Substitutions in an antibody Fv directed at a PC4 C-terminal domain protein

The target is the transcriptional coactivator p15 (PC4) C-terminal domain-containing protein from Lachnospiraceae.

Target sequence: MTANNYEIKENILTLPKENDSDIYHKELNLISWYGKPVKFDIRGWSDDHTRMTKGISLTEDEFIHIARVGLEKLGGKA

Starting Fv, numbered sequentially along each chain: VH: DVQLQESGPSLVKPSQTLSLTCSVTGDSVTAGFWSWIRKFPGNRLEYMGYVSLGGRTAYNPSLKSRISITRDTSKNQYYLDLNSVTTEDTATYYCANRSLEYWGQGTLVTVSA VL: DIVLTQSPATLSVTPGNSVSLSCRASQSAYAQHHWYQQKSHESPRLLIKAVSIRASGIPSRFSGSGSGTDFTLSINSVETEDFGMYFCQQDYGPGITFGGGTKLEIK

A model of the two together, with the target as the first chain:
């Protein structure tokens, strides 16, 4: 029940499946879990959003820090 | 359901600041990204910028020196200020969330002497 | 910025026939490509997000396809309520941009 108590507020990024036969594709969303404040969330979702993988939720500040460091380590290109 | 409503003047004189308000109901202004978009005569849409859930802003570079997007979380509103307008800023202005799934009804702003 | 070029500018169709609308990006937008409908005196309405995912409440006669730089909106068996403007939009690049639109009108 806990995994189903959520609301996707906005979809920010949808990544394509690595293989067409995959059940899940990765998304970056803004999600509220159990009515709690909205966070950035990275996880896999089925096409109809009825199934999800494990993932991680990040505050805006956490997301920005990860993104900045990650991009810098890979040559600073967007 | 999320609802957005634009309000503000319909007529602004050149060189003045165009100021608009978007009232958000059905969600918190801190629960998403909130945008301004405008549609010029001739059906050209232009994305103007947004304010993030944490209060960060990003602006269209063509407007960067003239635009400001702010919010008031206690009123659940966010705002557009566009400085130094000309007649070329005449457009219908929309508020929307960043994913552009929820839009206000739009407000026509005419810039005329 | 990623420039989106829509074609044709105007498309005349008899209700019941099918149409395809094209949107070409100046550089890859990956899957961050979306379609909107706007009827006269209405706000834009999201039709298709992330290339091919229909938004909530959108009839199955609308579908999206494409990848990278070439994107297509297909309308199977056009209905009279479908006439209006159609815009593509991308949010992969640092600037969010729209296409110039395609007007779908009755033949």
């Amino acid at each position: 029940m806990t995994a189903n108590n959520y609301e996707i507020k906005e979809n920010i990024l949808t990544l394509p499946k690595e293989n067409d036969s995959d059940i899940y594709h990765k998304e970056l969303n803004l999600i509220s879990w159990y009515g709690k404040p909205v966070k950035f969330d990275i996880r896999g979702w089925s096409d109809d959003h009825t199934r999800m993988t494990k993932g991680i939720s990040l505050t805006e500040d956490e997301f920005i820090h990860i993104a900045r460091v990650g991009l810098e380590k890979l040559g600073g290109k967007a | 359901d999320v609802q957005l409503q634009e309000s503000g003047p319909s007529l602004v004189k050149p060189s003045q600041t165009l100021s608009l308000t978007c009232s958000v109901t059905g969600d918190s202004v801190t629960a998403g990204f909130w945008s301004w978009i405008r549609k010029f005569p001739g059906n050209r849409l232009e994305y103007m910028g947004y304010v993030s859930l944490g209060g960060r802003t990003a602006y269209n570079p063509s407007l960067k020196s003239r635009i400001s997007i702010t919010r008031d979380t206690s009123k659940n509103q966010y705002y557009l200020d566009l400085n130094s307008v000309t007649t070329e800023d005449t457009a219908t202005y929309y508020c929307a969330n960043r994913s552009l799934e929820y839009w206000g009804q739009g407000t026509l702003v005419t810039v005329s002497a | 910025d990623i420039v989106l070029t829509q074609s044709p500018a105007t498309l005349s169709v008899t209700p019941g026939n099918s149409v395809s609308l094209s949107c070409r990006a100046s550089q890859s937008a990956y899957a961050q490509h979306h379609w909107y409908q706007q009827k006269s005196h209405e706000s834009p309405r999201l039709l298709i997000k992330a290339v091919s995912i229909r938004a909530s409440g959108i009839p199955s006669r609308f579908s999206g396809s494409g990848s990278g730089t070439d994107f297509t909106l297909s309308i199977n068996s056009v209905e009279t309520e479908d006439f209006g403007m159609y815009f593509c939009q991308q949010d992969y690049g640092p600037g969010i941009t729209f296409g110039g639109g395609t007007k779908l009108e009755i033949k």

All structures and binding outcomes here are computed predictions, not measurements.

Mutant 1. VL Gln32 in CDR-L1 is changed to Glu. The glutamine hydrogen-bonds to the backbone of target Ile12 and Thr14 and rests against target Leu13. Predicted binding worsens relative to the baseline, meaning the best design so far, here the starting Fv. Glu32 keeps the Leu13 contact but loses the hydrogen bonds, and its charge is probably unwelcome beside a nonpolar side chain. The substitution is dropped.

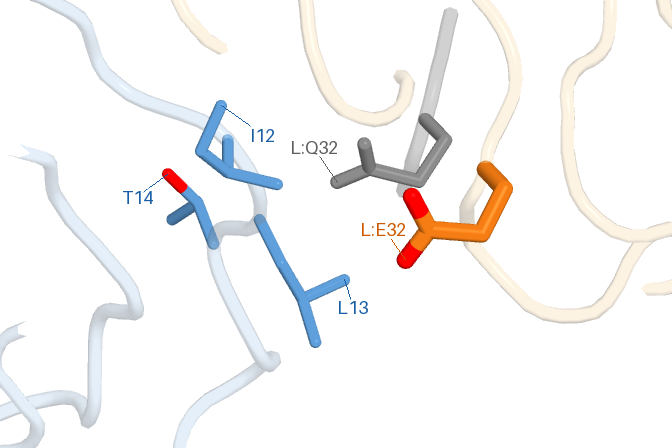
VL Gln32 to Glu near target Ile12, Leu13 and Thr14, with the old side chain gray, the new one orange and target residues blue. Only one of the repeated predictions is pictured each time, with dashes for its possible hydrogen bonds; the text goes by what most predictions agree on, which may be fewer bonds.

Mutant 2. VH Gly54 in CDR-H2, whose backbone hydrogen-bonds to target Glu60, becomes Lys. This leaves the modelled hold on the target looser than the baseline's. Lys54 retains the bond, lies against Glu60 and forms a salt bridge with target Asp61, while VH Leu53 reaches target Val38. These added contacts do not explain the decline. Gly54 stays.

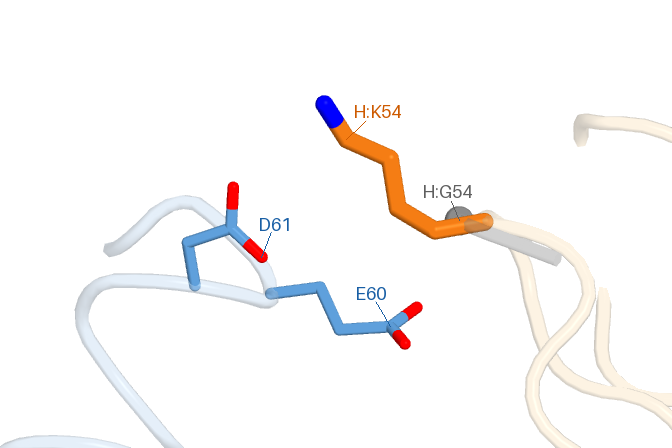
VH Gly54 to Lys beside target Glu60 and Asp61.

Mutant 3. VH Ala31 in CDR-H1, which only grazes target Lys9, Leu30 and Val38, becomes Asn. The mutant is expected to bind on par with the baseline. Asn31 settles against Val38 and hydrogen-bonds to its backbone, perhaps gaining no more than it pays to shed water. The baseline is unchanged.

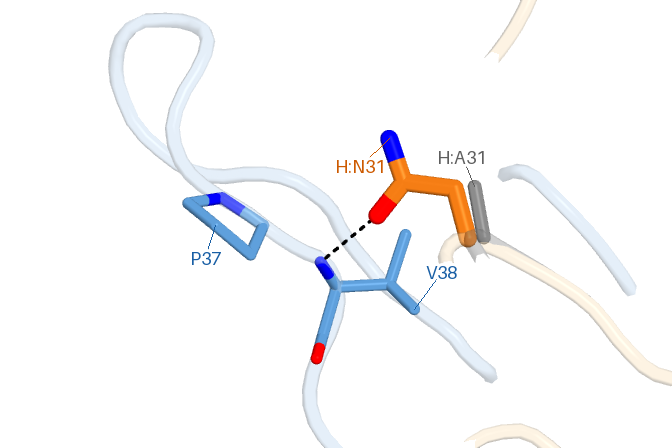
VH Ala31 to Asn beside target Pro37 and Val38.

Mutant 4. VH Ala31 to Asn is paired with VH Gly32 to Met. Like the alanine, this CDR-H1 glycine makes only glancing contact, in its case with target Glu10 and Leu30. The predicted consequence for complex formation is a gain. Asn31 meets target Lys9 and Val38, and Met32 lies along Lys9. VH Leu53 adds contact with Val38 and a backbone hydrogen bond to target Glu60, and VH Asn97 now hydrogen-bonds to Glu10. Since Asn31 alone makes no difference, the gain likely depends on Met32 filling space beside the lysine's hydrocarbon stem, alone or with Asn31. Both enter the baseline.

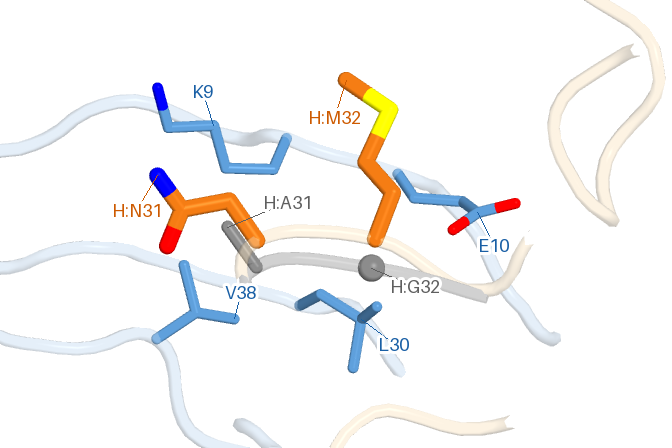
VH Ala31 to Asn and VH Gly32 to Met among target Lys9, Glu10, Leu30 and Val38.

Mutant 5. VH Phe33 in CDR-H1 becomes Leu. Its ring sits against target Leu30 and Phe40, and its backbone hydrogen-bonds to target Glu10. In the modelled complex, the mutant binds more favorably than the baseline. Leu33 keeps the backbone bond and the Leu30 contact but no longer reaches Phe40. VH Met32 gains contact with Glu10, while VL Gln32 loses its hydrogen bonds to the target backbone. A smaller, still hydrophobic side chain may let the loop seat better around Glu10. Leu33 is carried forward.

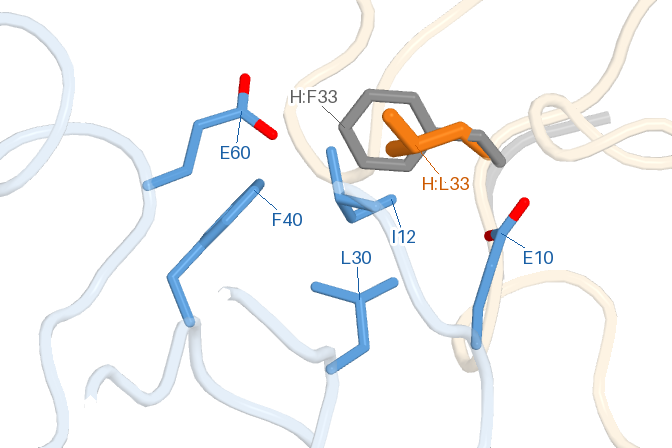
VH Phe33 to Leu with target Glu10, Ile12, Leu30, Phe40 and Glu60.

Mutant 6. VH Gly54 to Lys is repeated on the current baseline, where the glycine backbone still bonds to target Glu60. Predicted binding holds. Lysine again keeps that bond, leans on Glu60 and pairs with target Asp61. The salt bridge brings no advantage in either background, possibly because VH Arg56 already engages these acidic residues. Gly54 is retained.

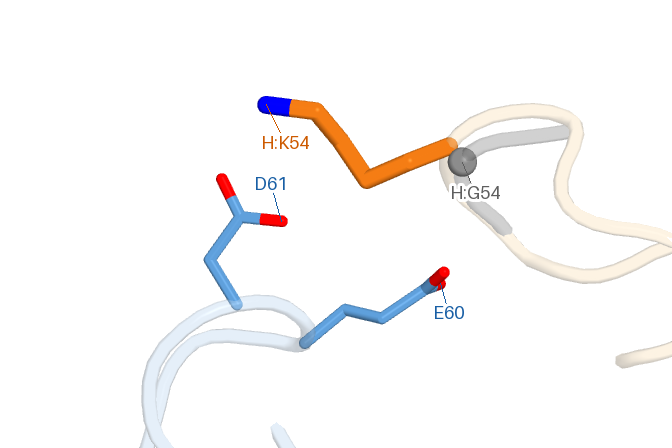
VH Gly54 to Lys in the current baseline, beside target Glu60 and Asp61.

Mutant 7. VH Asn31 to Gly is combined with VL Lys49 to Thr. The asparagine contacts target Lys9 and Val38, and the lysine, a framework residue, brushes target Asn11. The pair leaves the predicted grip looser than the baseline's. Gly31 only skims the surface, and Thr49 has no lasting contact. VL Gln32 recovers its hydrogen bonds, but VH Met32 loses contact with target Glu10, VH Asn97 loses its hydrogen bond to it, and VL Ala31 leaves target Pro16. A less well supported CDR-H1 is a plausible cause, though the two effects cannot be separated. Neither substitution is kept.

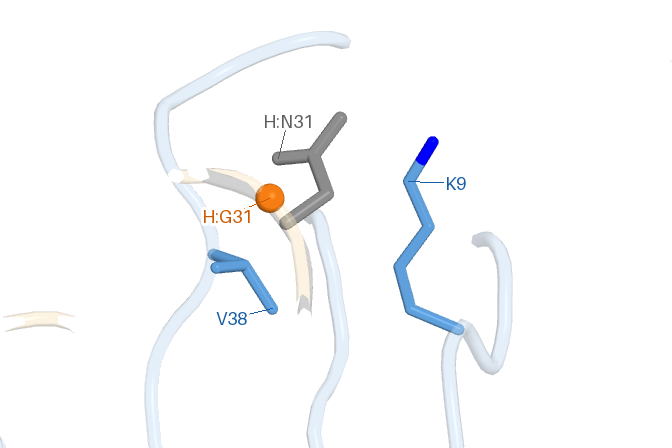
VH Asn31 to Gly near target Lys9 and Val38.

Mutant 8. VL Tyr30 in CDR-L1, which lies against target Leu15 and Pro16, becomes Trp. The mutant will presumably bind about as well as the baseline. Trp30 touches the same residues, suggesting that either aromatic ring covers this nonpolar patch adequately. Tyr30 remains.

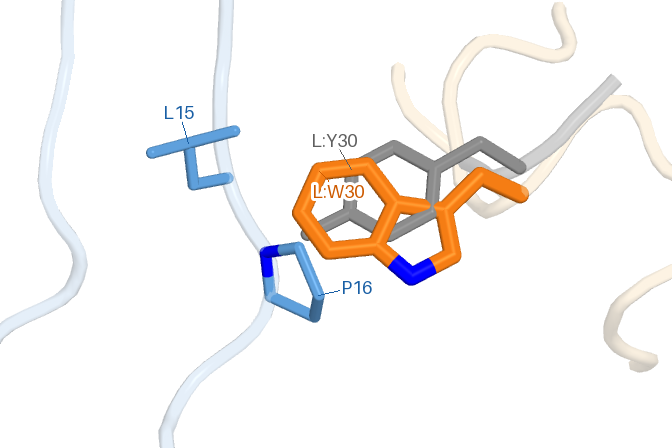
VL Tyr30 to Trp against target Leu15 and Pro16.

Mutant 9. VH Arg98 in CDR-H3, which hydrogen-bonds through its backbone to target Glu10, becomes Lys. The computed effect on complex formation is negligible. Lys98 preserves both the bond and the positive charge, which probably explains the tolerance. The baseline keeps Arg98.

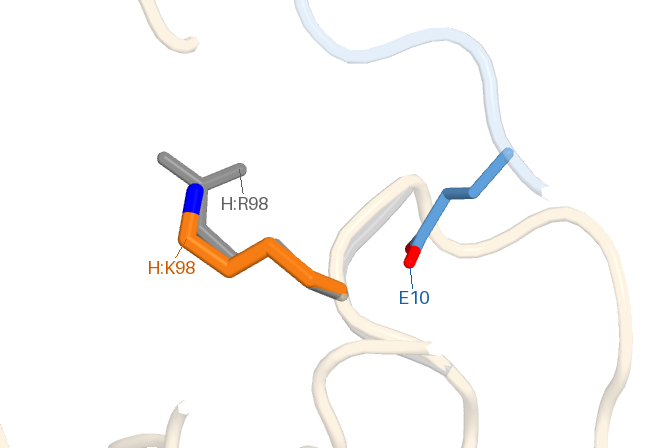
VH Arg98 to Lys beside target Glu10.

Mutant 10. VH Asn97 in CDR-H3 becomes Glu. The asparagine sits against target Glu10 and hydrogen-bonds to it. In the model, the mutant binds far less favorably than the baseline. Glu97 makes no persistent target contact. VH Leu33 loses its backbone bond to Glu10, VH Met32 loses contact with it, and VH Asn31 leaves target Lys9. A new salt bridge from VH Arg98 to Glu10 and restored VL Gln32 hydrogen bonds do not compensate. Replacing a hydrogen-bond donor with a carboxylate likely repels Glu10 and disrupts the network around it. Asn97 stays.

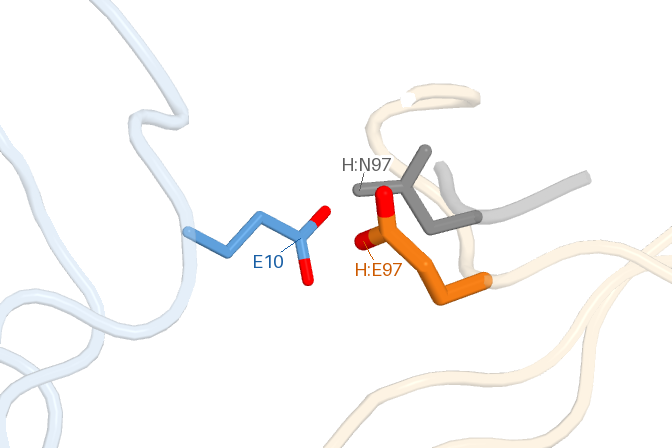
VH Asn97 to Glu near target Glu10.

Mutant 11. VH Leu33, which contacts target Leu30 and bonds through its backbone to target Glu10, becomes Ala. Predicted binding worsens sharply. Ala33 keeps the bond but cannot reach Leu30. VH Met32 parts from Glu10, and VH Leu53 loses both its contact with target Phe40 and its backbone bond to target Glu60. A methyl group probably leaves the hydrophobic center underfilled, so the advantage of Leu over Phe seems to reflect fit and not simply smallness. Leu33 is retained.

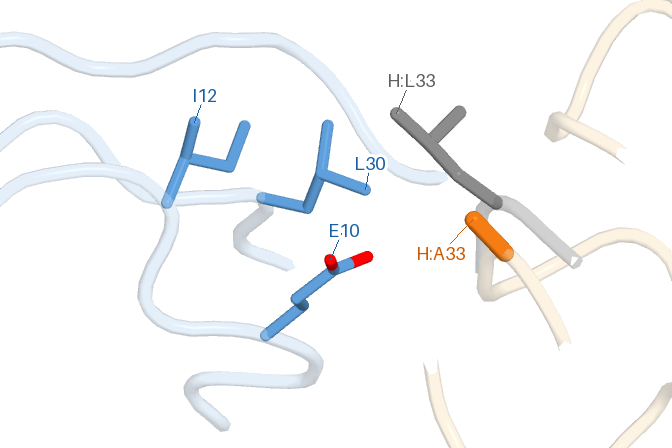
VH Leu33 to Ala with target Glu10, Ile12 and Leu30.

Mutant 12. VH Thr30 in CDR-H1, in marginal contact with target Val38, becomes Val. This leaves the modelled hold on the target much as it was. The similarly shaped valine is equally peripheral, so trading a hydroxyl for a methyl probably matters little here. The baseline keeps Thr30.

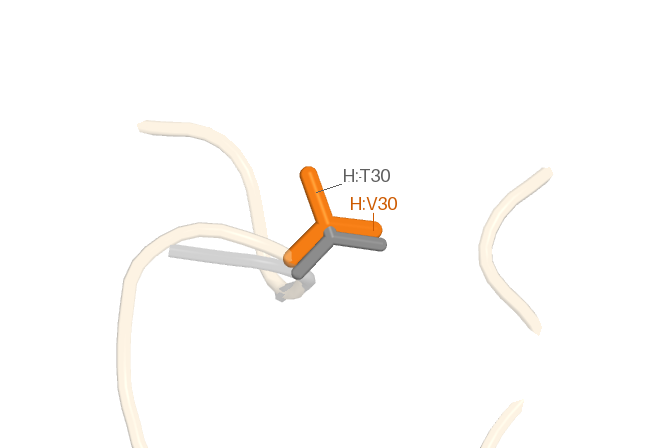
VH Thr30 to Val, with no target residue close enough to be drawn.

Mutant 13. VL Ala31 to Tyr is combined with VL Lys49 to Ala. Ala31 in CDR-L1 touches target Pro16, and Lys49 grazes target Asn11. Binding is expected to be on par with the baseline. Tyr31 meets Pro16 without finding new partners, and Ala49 has no stable contact. Unless the effects cancel, Lys49 contributes little, which tentatively points to VH Gly31 as the liability in mutant 7. Neither substitution is adopted.

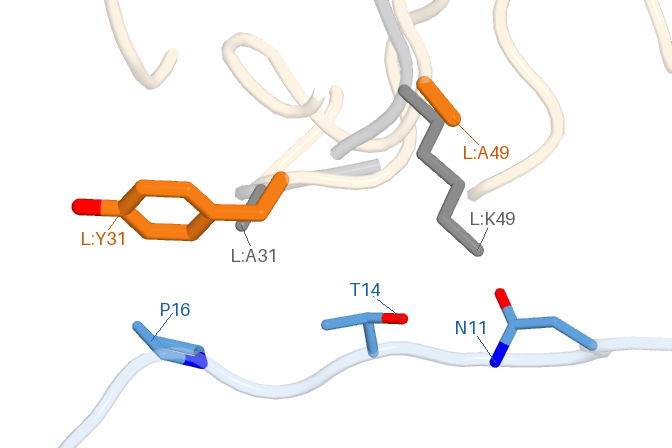
VL Ala31 to Tyr and VL Lys49 to Ala near target Asn11, Thr14 and Pro16.

Mutant 14. VH Leu33, with its target Leu30 contact and backbone bond to target Glu10, becomes Pro. The predicted result for complex formation is a loss. Pro33 touches both residues but lacks the backbone NH needed to donate that bond, the likely cause along with a more constrained loop. VH Asn31 leaves target Lys9, VH Met32 leaves Glu10, and VH Ser52 loses its hydrogen bond to target Glu60. VH Arg98 gains a salt bridge to Glu10 and VL Gln32 bonds again to the target Ile12 backbone, without offsetting the losses. Leu33 stays.

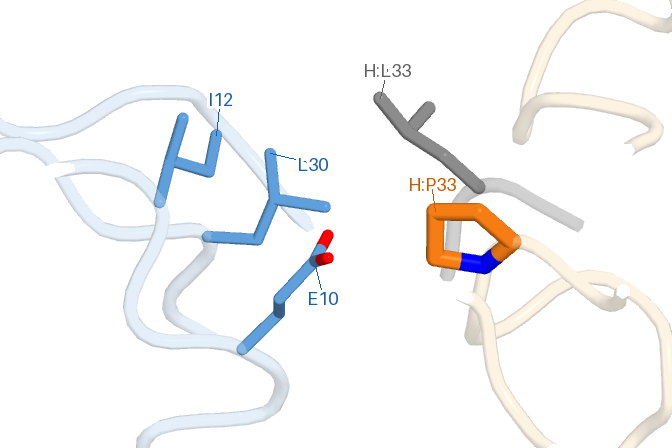
VH Leu33 to Pro with target Glu10, Ile12 and Leu30.

Mutant 15. VL Gln32 becomes Val. In this baseline the glutamine rests on target Leu13 without its original hydrogen bonds. In the computed complex, the mutant binds more favorably than the baseline. Val32 keeps the Leu13 contact and adds no other. A compact nonpolar group probably suits the leucine better than an unpaired amide or the charge of mutant 1. Val32 joins the baseline.

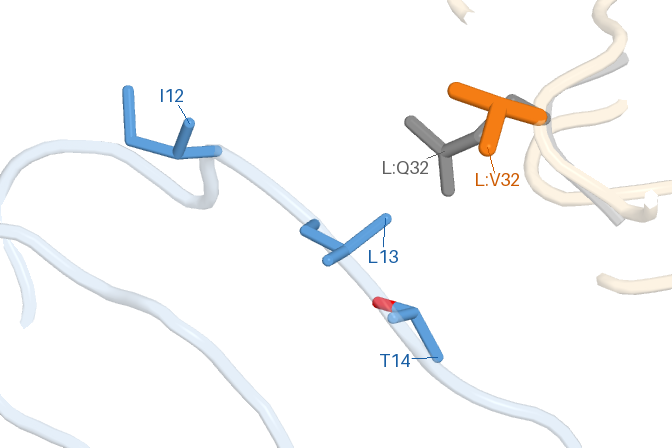
VL Gln32 to Val near target Ile12, Leu13 and Thr14.

Mutant 16. VH Gly54, bonded through its backbone to target Glu60, becomes Met. Predicted binding holds. Met54 preserves the bond and lies against Glu60, but as with lysine the extra contact brings no benefit, suggesting that the backbone does the useful work here. Gly54 is kept.

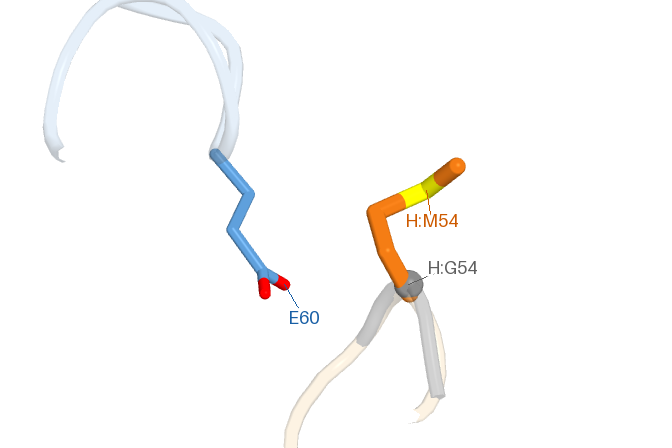
VH Gly54 to Met beside target Glu60.

The best design overall is mutant 15, which carries VH Ala31 to Asn, VH Gly32 to Met, VH Phe33 to Leu and VL Gln32 to Val. It is predicted to bind far better than the starting Fv, and its interface is modelled with confidence.

Final Fv: VH: DVQLQESGPSLVKPSQTLSLTCSVTGDSVTNMLWSWIRKFPGNRLEYMGYVSLGGRTAYNPSLKSRISITRDTSKNQYYLDLNSVTTEDTATYYCANRSLEYWGQGTLVTVSA VL: DIVLTQSPATLSVTPGNSVSLSCRASQSAYAVHHWYQQKSHESPRLLIKAVSIRASGIPSRFSGSGSGTDFTLSINSVETEDFGMYFCQQDYGPGITFGGGTKLEIK

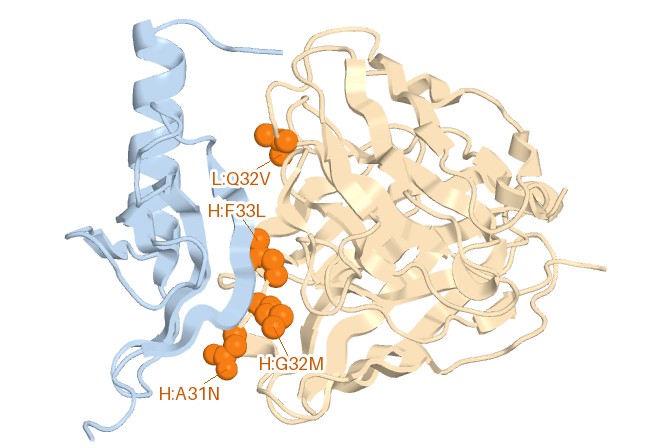
The whole final complex, with the target pale blue, the Fv pale orange and side chains that differ from the start as orange spheres.

The predictions favor a binder that surrounds target Glu10 with hydrogen bonds, from the backbones of VH Leu33, Arg98 and Ser99 and the side chains of VH Asn97 and Ser99. Position 97 is better neutral and polar than acidic, and position 98 accepts either Arg or Lys. VH 33 does best with a medium-sized aliphatic side chain against target Leu30, beside VH Leu53 on target Leu30, Val38 and Phe40. The VH Asn31 and Met32 pair is favored along target Lys9, Glu10 and Val38. VH Asp27 pairs with Lys9, while VH Ser52, Arg56 and the backbone at 53 and 54 engage the helix bearing target Glu60 and Asp61, although Asp27, Ser52, Leu53, Arg56 and Ser99 are never varied. On the light chain, the models prefer a small nonpolar residue at VL 32 against target Leu13 and accept Tyr or Trp at VL 30 near target Pro16.

The substitutions to avoid, by these predictions, are Glu at VH 97 or VL 32, Ala or Pro at VH 33, and the combination of VH Gly31 with VL Thr49. Larger side chains at VH 54 add contacts but no predicted affinity.